The starting design was an 84-residue minibinder that laid its third strand along an exposed strand of the target, a discoidin domain-containing protein from an unclassified Streptomyces. All structures and binding effects here came from prediction, with nothing measured in a laboratory.

Target sequence: MDGDPDTAWTSPEPSKGTLTLDLGREQAVDRIRLAEDIRHGQQVESAVVEARTAEGWQHVATVGTIGASRILALPAVVTARQWRLRIVASRQAASIAGFELHRSRV

Starting binder: LRYVLKVTKNKDGTVNLTDTTYDKNGNFLRKMSMNMPMAHAKASGARAARAIVKSPRLRRRMRRLLRRVLEGDEDEIEEEVVEN

The predicted pose of the binder on its target:
Amino acid sequence: MDGDPDTAWTSPEPSKGTLTLDLGREQAVDRIRLAEDIRHGQQVESAVVEARTAEGWQHVATVGTIGASRILALPAVVTARQWRLRIVASRQAASIAGFELHRSRV
Amino acid sequence: LRYVLKVTKNKDGTVNLTDTTYDKNGNFLRKMSMNMPMAHAKASGARAARAIVKSPRLRRRMRRLLRRVLEGDEDEIEEEVVEN
Repeated sequence: MDGDPDTAWTSPEPSKGTLTLDLGREQAVDRIRLAEDIRHGQQVESAVVEARTAEGWQHVATVGTIGASRILALPAVVTARQWRLRIVASRQAASIAGFELHRSRV
Repeated sequence: LRYVLKVTKNKDGTVNLTDTTYDKNGNFLRKMSMNMPMAHAKASGARAARAIVKSPRLRRRMRRLLRRVLEGDEDEIEEEVVEN
């Protein structure tokens, strides 16, 4: 009952946003740092990180809350040129202060 | 580095903010963009700029472009910034 796909798909003003990054080259990533600007409160309740493949956007990670800083360690290296953070649910408008893609030196 | 900052008002009631970064030779380095509802952009312009660009100077420039799009009749504004 809580998922009305007709209503969810037709909203022209989602309370959420999408932050997209094109790195200019394929990048091997195994760690991601996310951050909100918490001066206006912690707003994100759910978000996904996605990477672009030939078949479209591939899910990489799901997070609940982000807060001032959240580090995600990926279970495997993901290599892609384009990445996005898609806010799935938030209390109010989210303010993302950081979306960083890293490879550990291992 | 050379930054091309762009703000676009879309027909669906959203606003897009973009920073396209090039090196000193003109080669593409990276592009970061954010899409959000216009109401969020009006309420949170300073915060939106922080996600796209990191330097205070670039953030001031992006906020100014956003204000011009939100308050003016222009659907799209682009500005090039060189930062050493």

The binder's Lys31, Ser33 and Asn35 made backbone hydrogen bonds with the target's Asp22, Thr20 and Thr18, respectively. Between them, Met32 rested on target Leu19 and Leu21, and Met34 on Leu19, while the loop residue Phe28 covered target Asp22 and Gly24.

From the binder's first helix, His40 met target Ser15 and Ala93. From the second, Arg47 lay against the target's own His40, Ala51 touched target Ile96, and Arg50 formed a salt bridge with target Asp37, close to the like-charged Arg39. Each new design was built on the best so far, the incumbent, and compared with it.

With Asp12Asn + Phe28Leu + Lys31Asn, the binder was predicted to bind much less avidly. It could not be placed reliably, so its new contacts were unknown. Binder Asp12 had made no steady contact, which casts more suspicion on the lost aromatic ring at 28 or the shorter, uncharged side chain at 31.

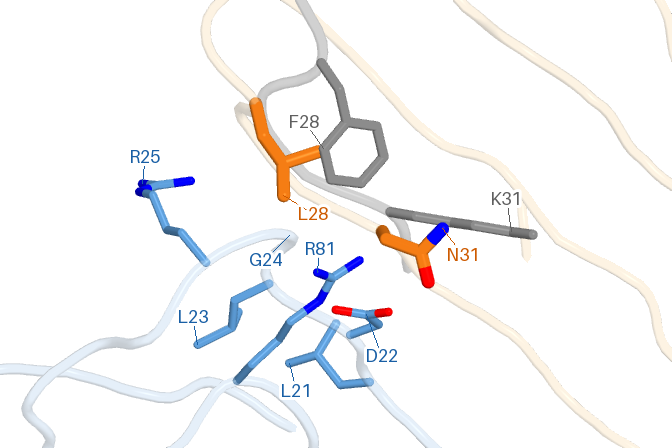
Phe28Leu + Lys31Asn near target Asp22, Gly24 and Arg81, with old side chains gray, new ones orange and target residues blue. In every panel, a dashed line is a polar contact in that particular model; only those that persist from model to model count as bonds in the text.

According to the structural model, Phe28His + Leu29Val decreased binding. The binder's His28 stayed against target Asp22 and hydrogen-bonded to Arg81, but left Gly24, as did the smaller Val29. The new polar contact apparently did not repay the lost coverage.

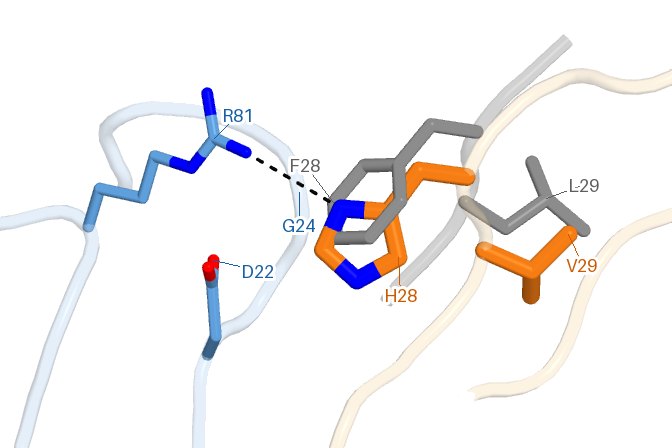
Phe28His + Leu29Val beside target Asp22, Gly24 and Arg81.

Next came Leu29Ile + Asn35Ser + Ile52Arg, and the binder was expected to bind far less readily. No dependable pose emerged. Serine may have unsettled the pairing with target Thr18, or arginine may have been unwelcome where Ile52 had grazed the hydrophobic target Leu19.

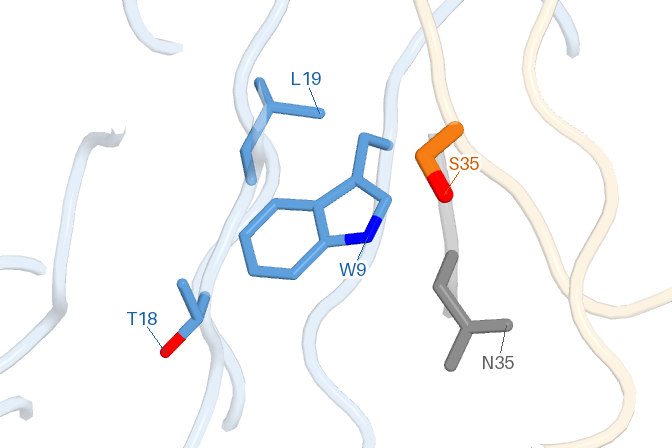
Asn35Ser near target Trp9, Thr18 and Leu19.

I'd call Lys31Met + Arg47Lys a loser for predicted binding. The model could not settle on a placement. Methionine removed a positive charge opposite target Asp22, while lysine lacked the flat guanidinium group that can lie against a ring such as target His40. Either could have mattered.

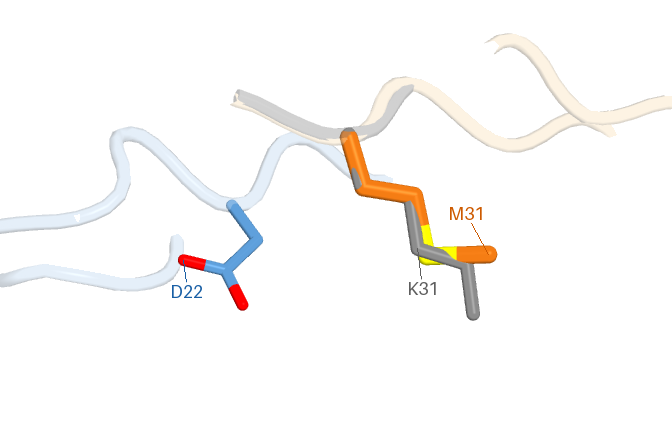
Lys31Met beside target Asp22, with the variant laid onto the earlier design's pose.

Phe28Lys + Lys31Met yielded a binder predicted to grip much less firmly than the incumbent, again with an uncertain pose. A positive charge at 28 did not appear to substitute for the ring over target Asp22 and Gly24 together with the lysine at 31.

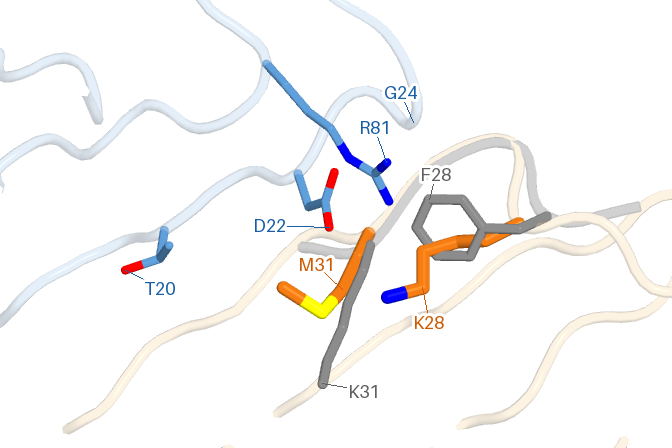
Phe28Lys + Lys31Met near target Thr20, Asp22, Gly24 and Arg81, with the variant laid onto the earlier design's pose.

The Leu29Ile + Lys31Arg variant showed greatly improved binding in the model and became the incumbent. The contacts at these positions did not explain it: Ile29 still brushed target Leu23 and Gly24, and Arg31 kept the backbone bond to Asp22. Isoleucine generally favors strands, and arginine might suit the nearby acid, but neither was tested alone.

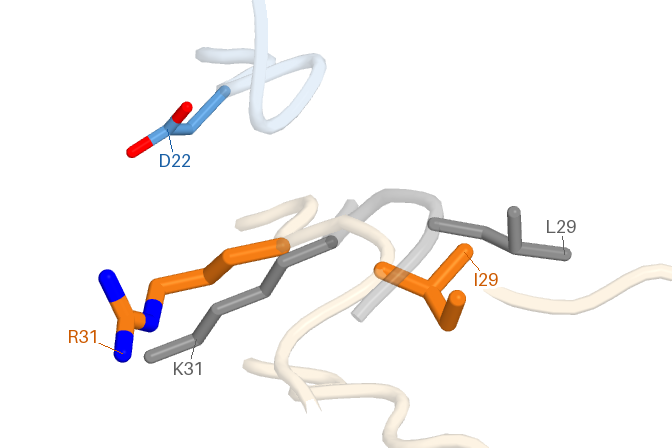
Leu29Ile + Lys31Arg, with target Asp22 drawn.

With Arg31Glu + His40Glu, the binder was expected to bind far less avidly. In the incumbent, binder His40 hydrogen-bonded to the backbone of target Lys16 and nestled against that residue and Ala93. Glu40 only skimmed Lys16, and the pose shifted. Glu31 kept its backbone bond but put a negative charge opposite target Asp22, a plausible source of repulsion.

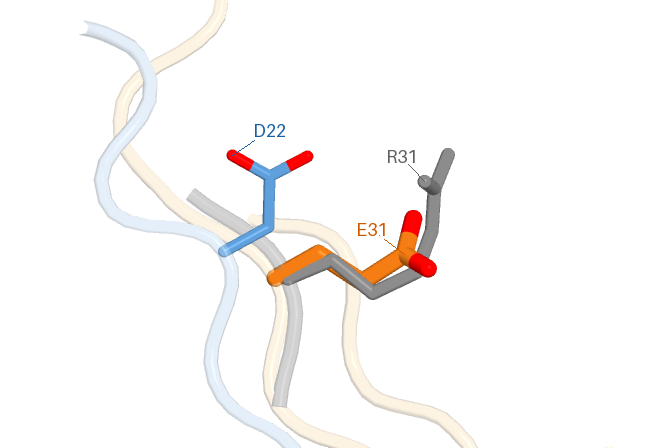
Arg31Glu beside target Asp22.

The structural model indicated that Arg31Glu + Met34Ile + Ala51Val sharply decreased binding. The binder moved, with Ile34 trading target Gly17, Thr18 and Leu19 for Trp9. Val51 kept Leu19 but exchanged Ile96 for Ala8 and Trp9, and binder Arg47 lost target Ser95. The branched side chains may have fitted poorly, though Glu31 was also a suspect.

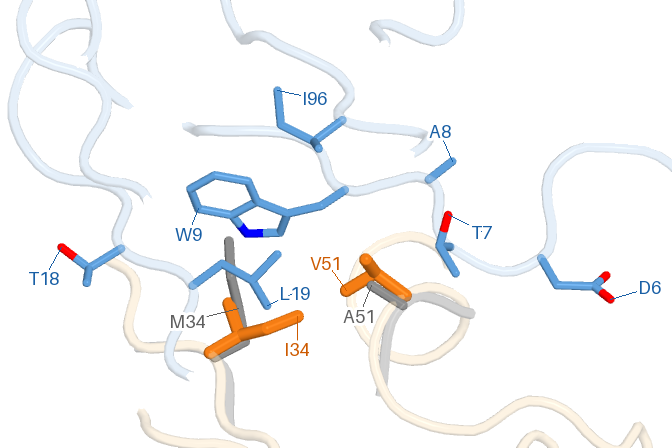
Met34Ile + Ala51Val near target Ala8, Trp9, Thr18, Leu19 and Ile96, with the old binder laid onto the new pose.

After Arg30Glu + Ala51Phe + Ile52Glu, the modelled binder bound much less readily. Glu30 leaned on target Leu23, Phe51 reached Leu19 and Phe99 while leaving Ile96, and Glu52 had no steady partner. The pose shifted, costing binder Arg47 its hydrogen bond to target His40 and its contact with Ser95. Extra bulk at 51 had again accompanied displacement, suggesting little room there.

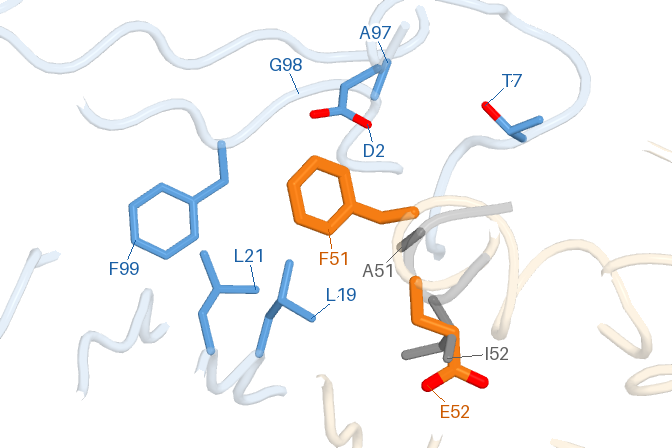
Ala51Phe + Ile52Glu near target Leu19, Leu21 and Phe99, with the old binder laid onto the new pose.

I'd count Arg31Lys + Ser33Thr + Arg47Phe as a loser for computed binding. The backbone bonds at 31 and 33 survived. Phe47 lay against target Arg39, His40 and Ser95, but could not make arginine's hydrogen bond to His40. That loss, or the return to lysine at 31, may have outweighed the added packing.

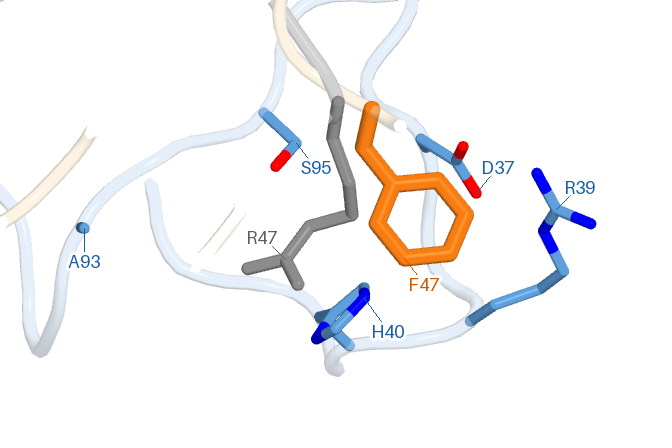
Arg47Phe among target Asp37, Arg39, His40 and Ser95.

Lys9Arg + Ile52Val gave a binder predicted to grip about as firmly as the incumbent, which stayed in place. Binder position 9 had no steady contact either way, and Val52 gave up only a glancing touch on target Leu19. Elsewhere, binder Pro37 settled against target Lys16 and binder Lys54 hydrogen-bonded to the backbone of target Ala97, with no evident net benefit.

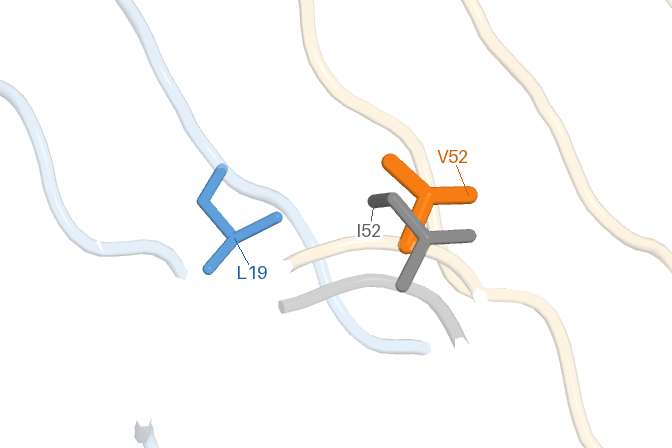
Ile52Val near target Leu19.

The Pro37Tyr + Arg50Tyr variant showed greatly reduced binding in the prediction. Tyr37 rested on target Lys16, which proline had only brushed, but Tyr50 made no steady contact. Losing the salt bridge to target Asp37 probably hurt, even though it also removed a positive charge from beside Arg39.

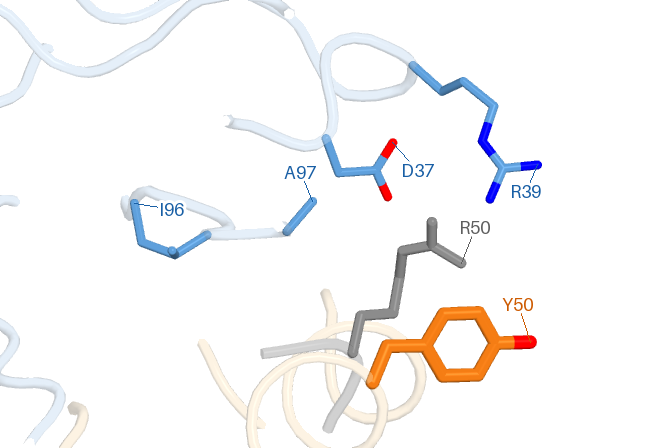
Arg50Tyr near target Asp37, Arg39, Ile96 and Ala97.

With Arg30Met + Met32Ile + Ile52Val, the binder was predicted to bind more avidly, and all three mutations passed into the new incumbent. Met30 settled onto target Leu23, which arginine had merely grazed, while Ile32 kept Leu21 and let go of Leu19. Val52 again had no steady contact and had been part of a neutral design. The gain therefore more likely came from the strand, through hydrophobic packing at 30 or a strand-favoring residue at 32.

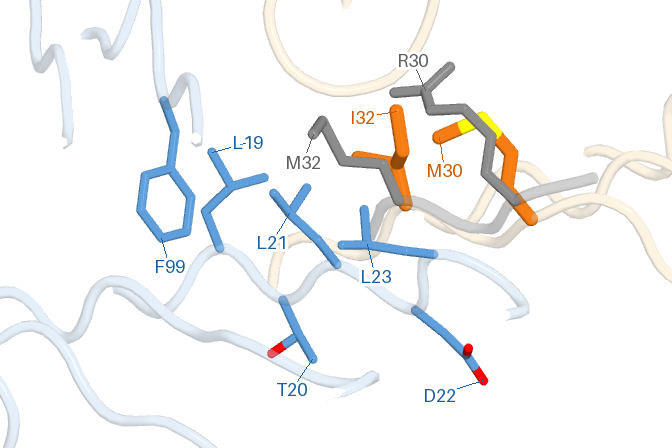
Arg30Met + Met32Ile along target Leu19, Leu21, Asp22 and Leu23.

According to the model, Met30Ser + Ile32Pro + Arg50Pro greatly decreased binding, leaving no trustworthy pose. Serine offered little to target Leu23, and proline could not replace the salt bridge to target Asp37. Proline also lacks a backbone NH and tends to disrupt strands and helices, so the binder's fold may have suffered at both 32 and 50.

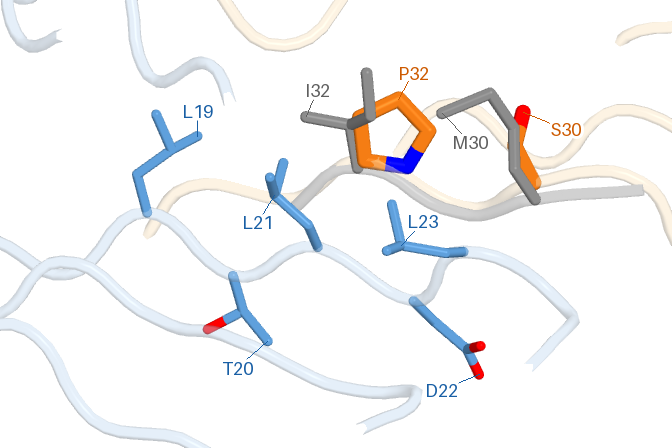
Met30Ser + Ile32Pro along target Leu19, Leu21 and Leu23, with the variant laid onto the earlier design's pose.

Given Arg31Lys + Asn35Met + Arg50Phe, the binder was expected to bind less readily. Lys31 and Met35 kept their backbone bonds, but Phe50 found no steady partner in place of target Asp37. The pose shifted and binder Arg47 slipped off target Ser95, consistent with the salt bridge helping to hold that helix.

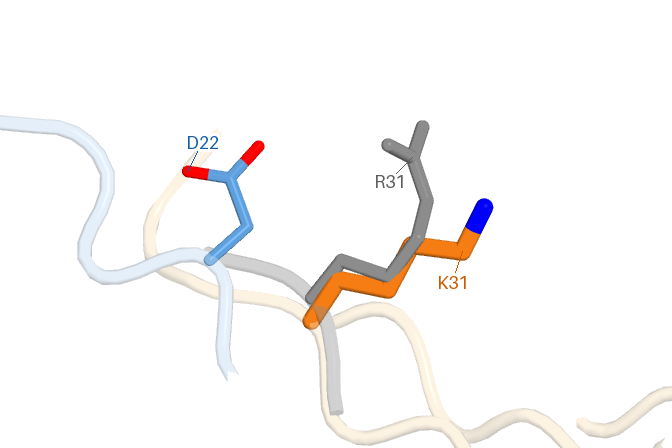
Arg31Lys beside target Asp22.

I'd call Arg31Tyr + Pro37Tyr + Arg50Trp a heavy loser for predicted binding. Its placement was too uncertain to read contacts from. Neutral rings had replaced the arginines facing target Asp22 and Asp37, and tyrosine had replaced the proline against target Lys16, so the blame could not be divided.

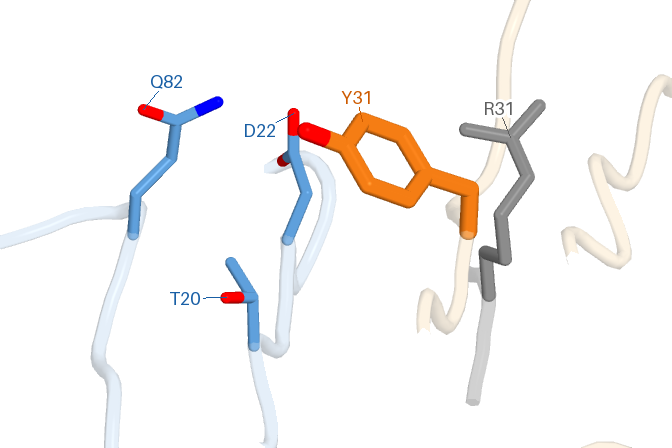
Arg31Tyr near target Thr20, Asp22 and Gln82.

Arg31Lys + Ile32Met produced a binder computed to grip less firmly than the incumbent. Lys31 kept its backbone bond, Met32 regained target Leu19 alongside Leu21, and binder Ala51 picked up target Ile96. The added contacts did not explain the decline, but undoing both mutations suggested that Arg31, Ile32 or the pair had been contributing.

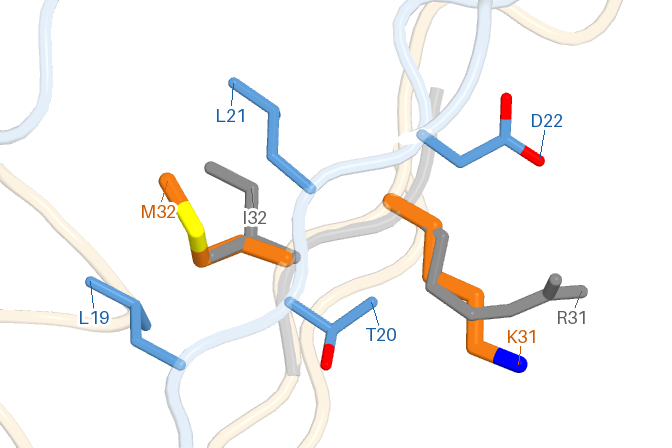
Arg31Lys + Ile32Met along target Leu19, Thr20, Leu21 and Asp22.

The Ser33Val + Met34Arg + His40Ala variant showed reduced binding in the model. Val33 preserved the backbone bond to target Thr20. Arg34 lost Thr18 and brought a charge against the hydrophobic Leu19, while Ala40 lost the hydrogen bond and packing with target Lys16 and only brushed Ala93. Either change could plausibly have weakened this end of the interface.

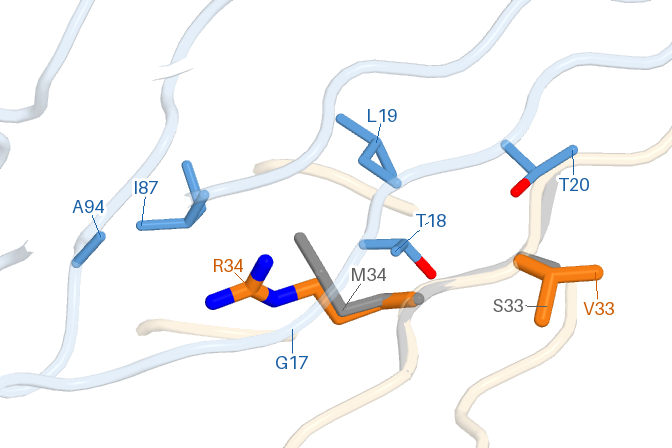
Ser33Val + Met34Arg near target Gly17, Thr18, Leu19 and Thr20.

The best design overall carried Leu29Ile + Arg30Met + Lys31Arg + Met32Ile + Ile52Val. It was predicted to bind far better than the start, with a confidently modelled interface.

Final binder: LRYVLKVTKNKDGTVNLTDTTYDKNGNFIMRISMNMPMAHAKASGARAARAVVKSPRLRRRMRRLLRRVLEGDEDEIEEEVVEN

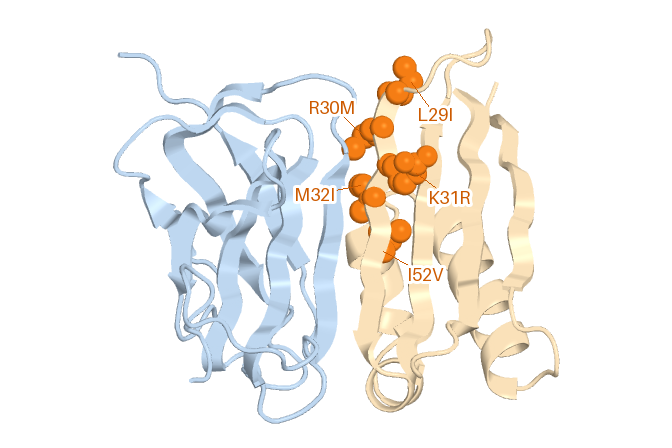
The whole final complex, with the target pale blue, the binder pale orange and side chains that differ from the start as orange spheres.

For this target, the predictions favor a binder strand whose backbone at 31, 33 and 35 pairs with target Asp22, Thr20 and Thr18. They favor hydrophobic side chains alongside, with Met30 on target Leu23, Ile32 on Leu21 and Met34 on Leu19, flanked by Phe28 over Asp22 and Gly24 and Pro37 against Lys16. Arginine looked best at 31, since every design that replaced it fared worse, even when the backbone bond survived.

On the binder's helices, the predictions favor His40 hydrogen-bonded to the backbone of target Lys16, Arg47 hydrogen-bonded to target His40, Arg50 paired with target Asp37, and a small Ala51 against target Leu19. Because mutations always came in groups, each preference remains an inference. The changes to avoid appear to be an acid opposite target Asp22, a charge against target Leu19, extra bulk at 51, prolines at 32 or 50, and aromatic rings in place of the arginines that face the target.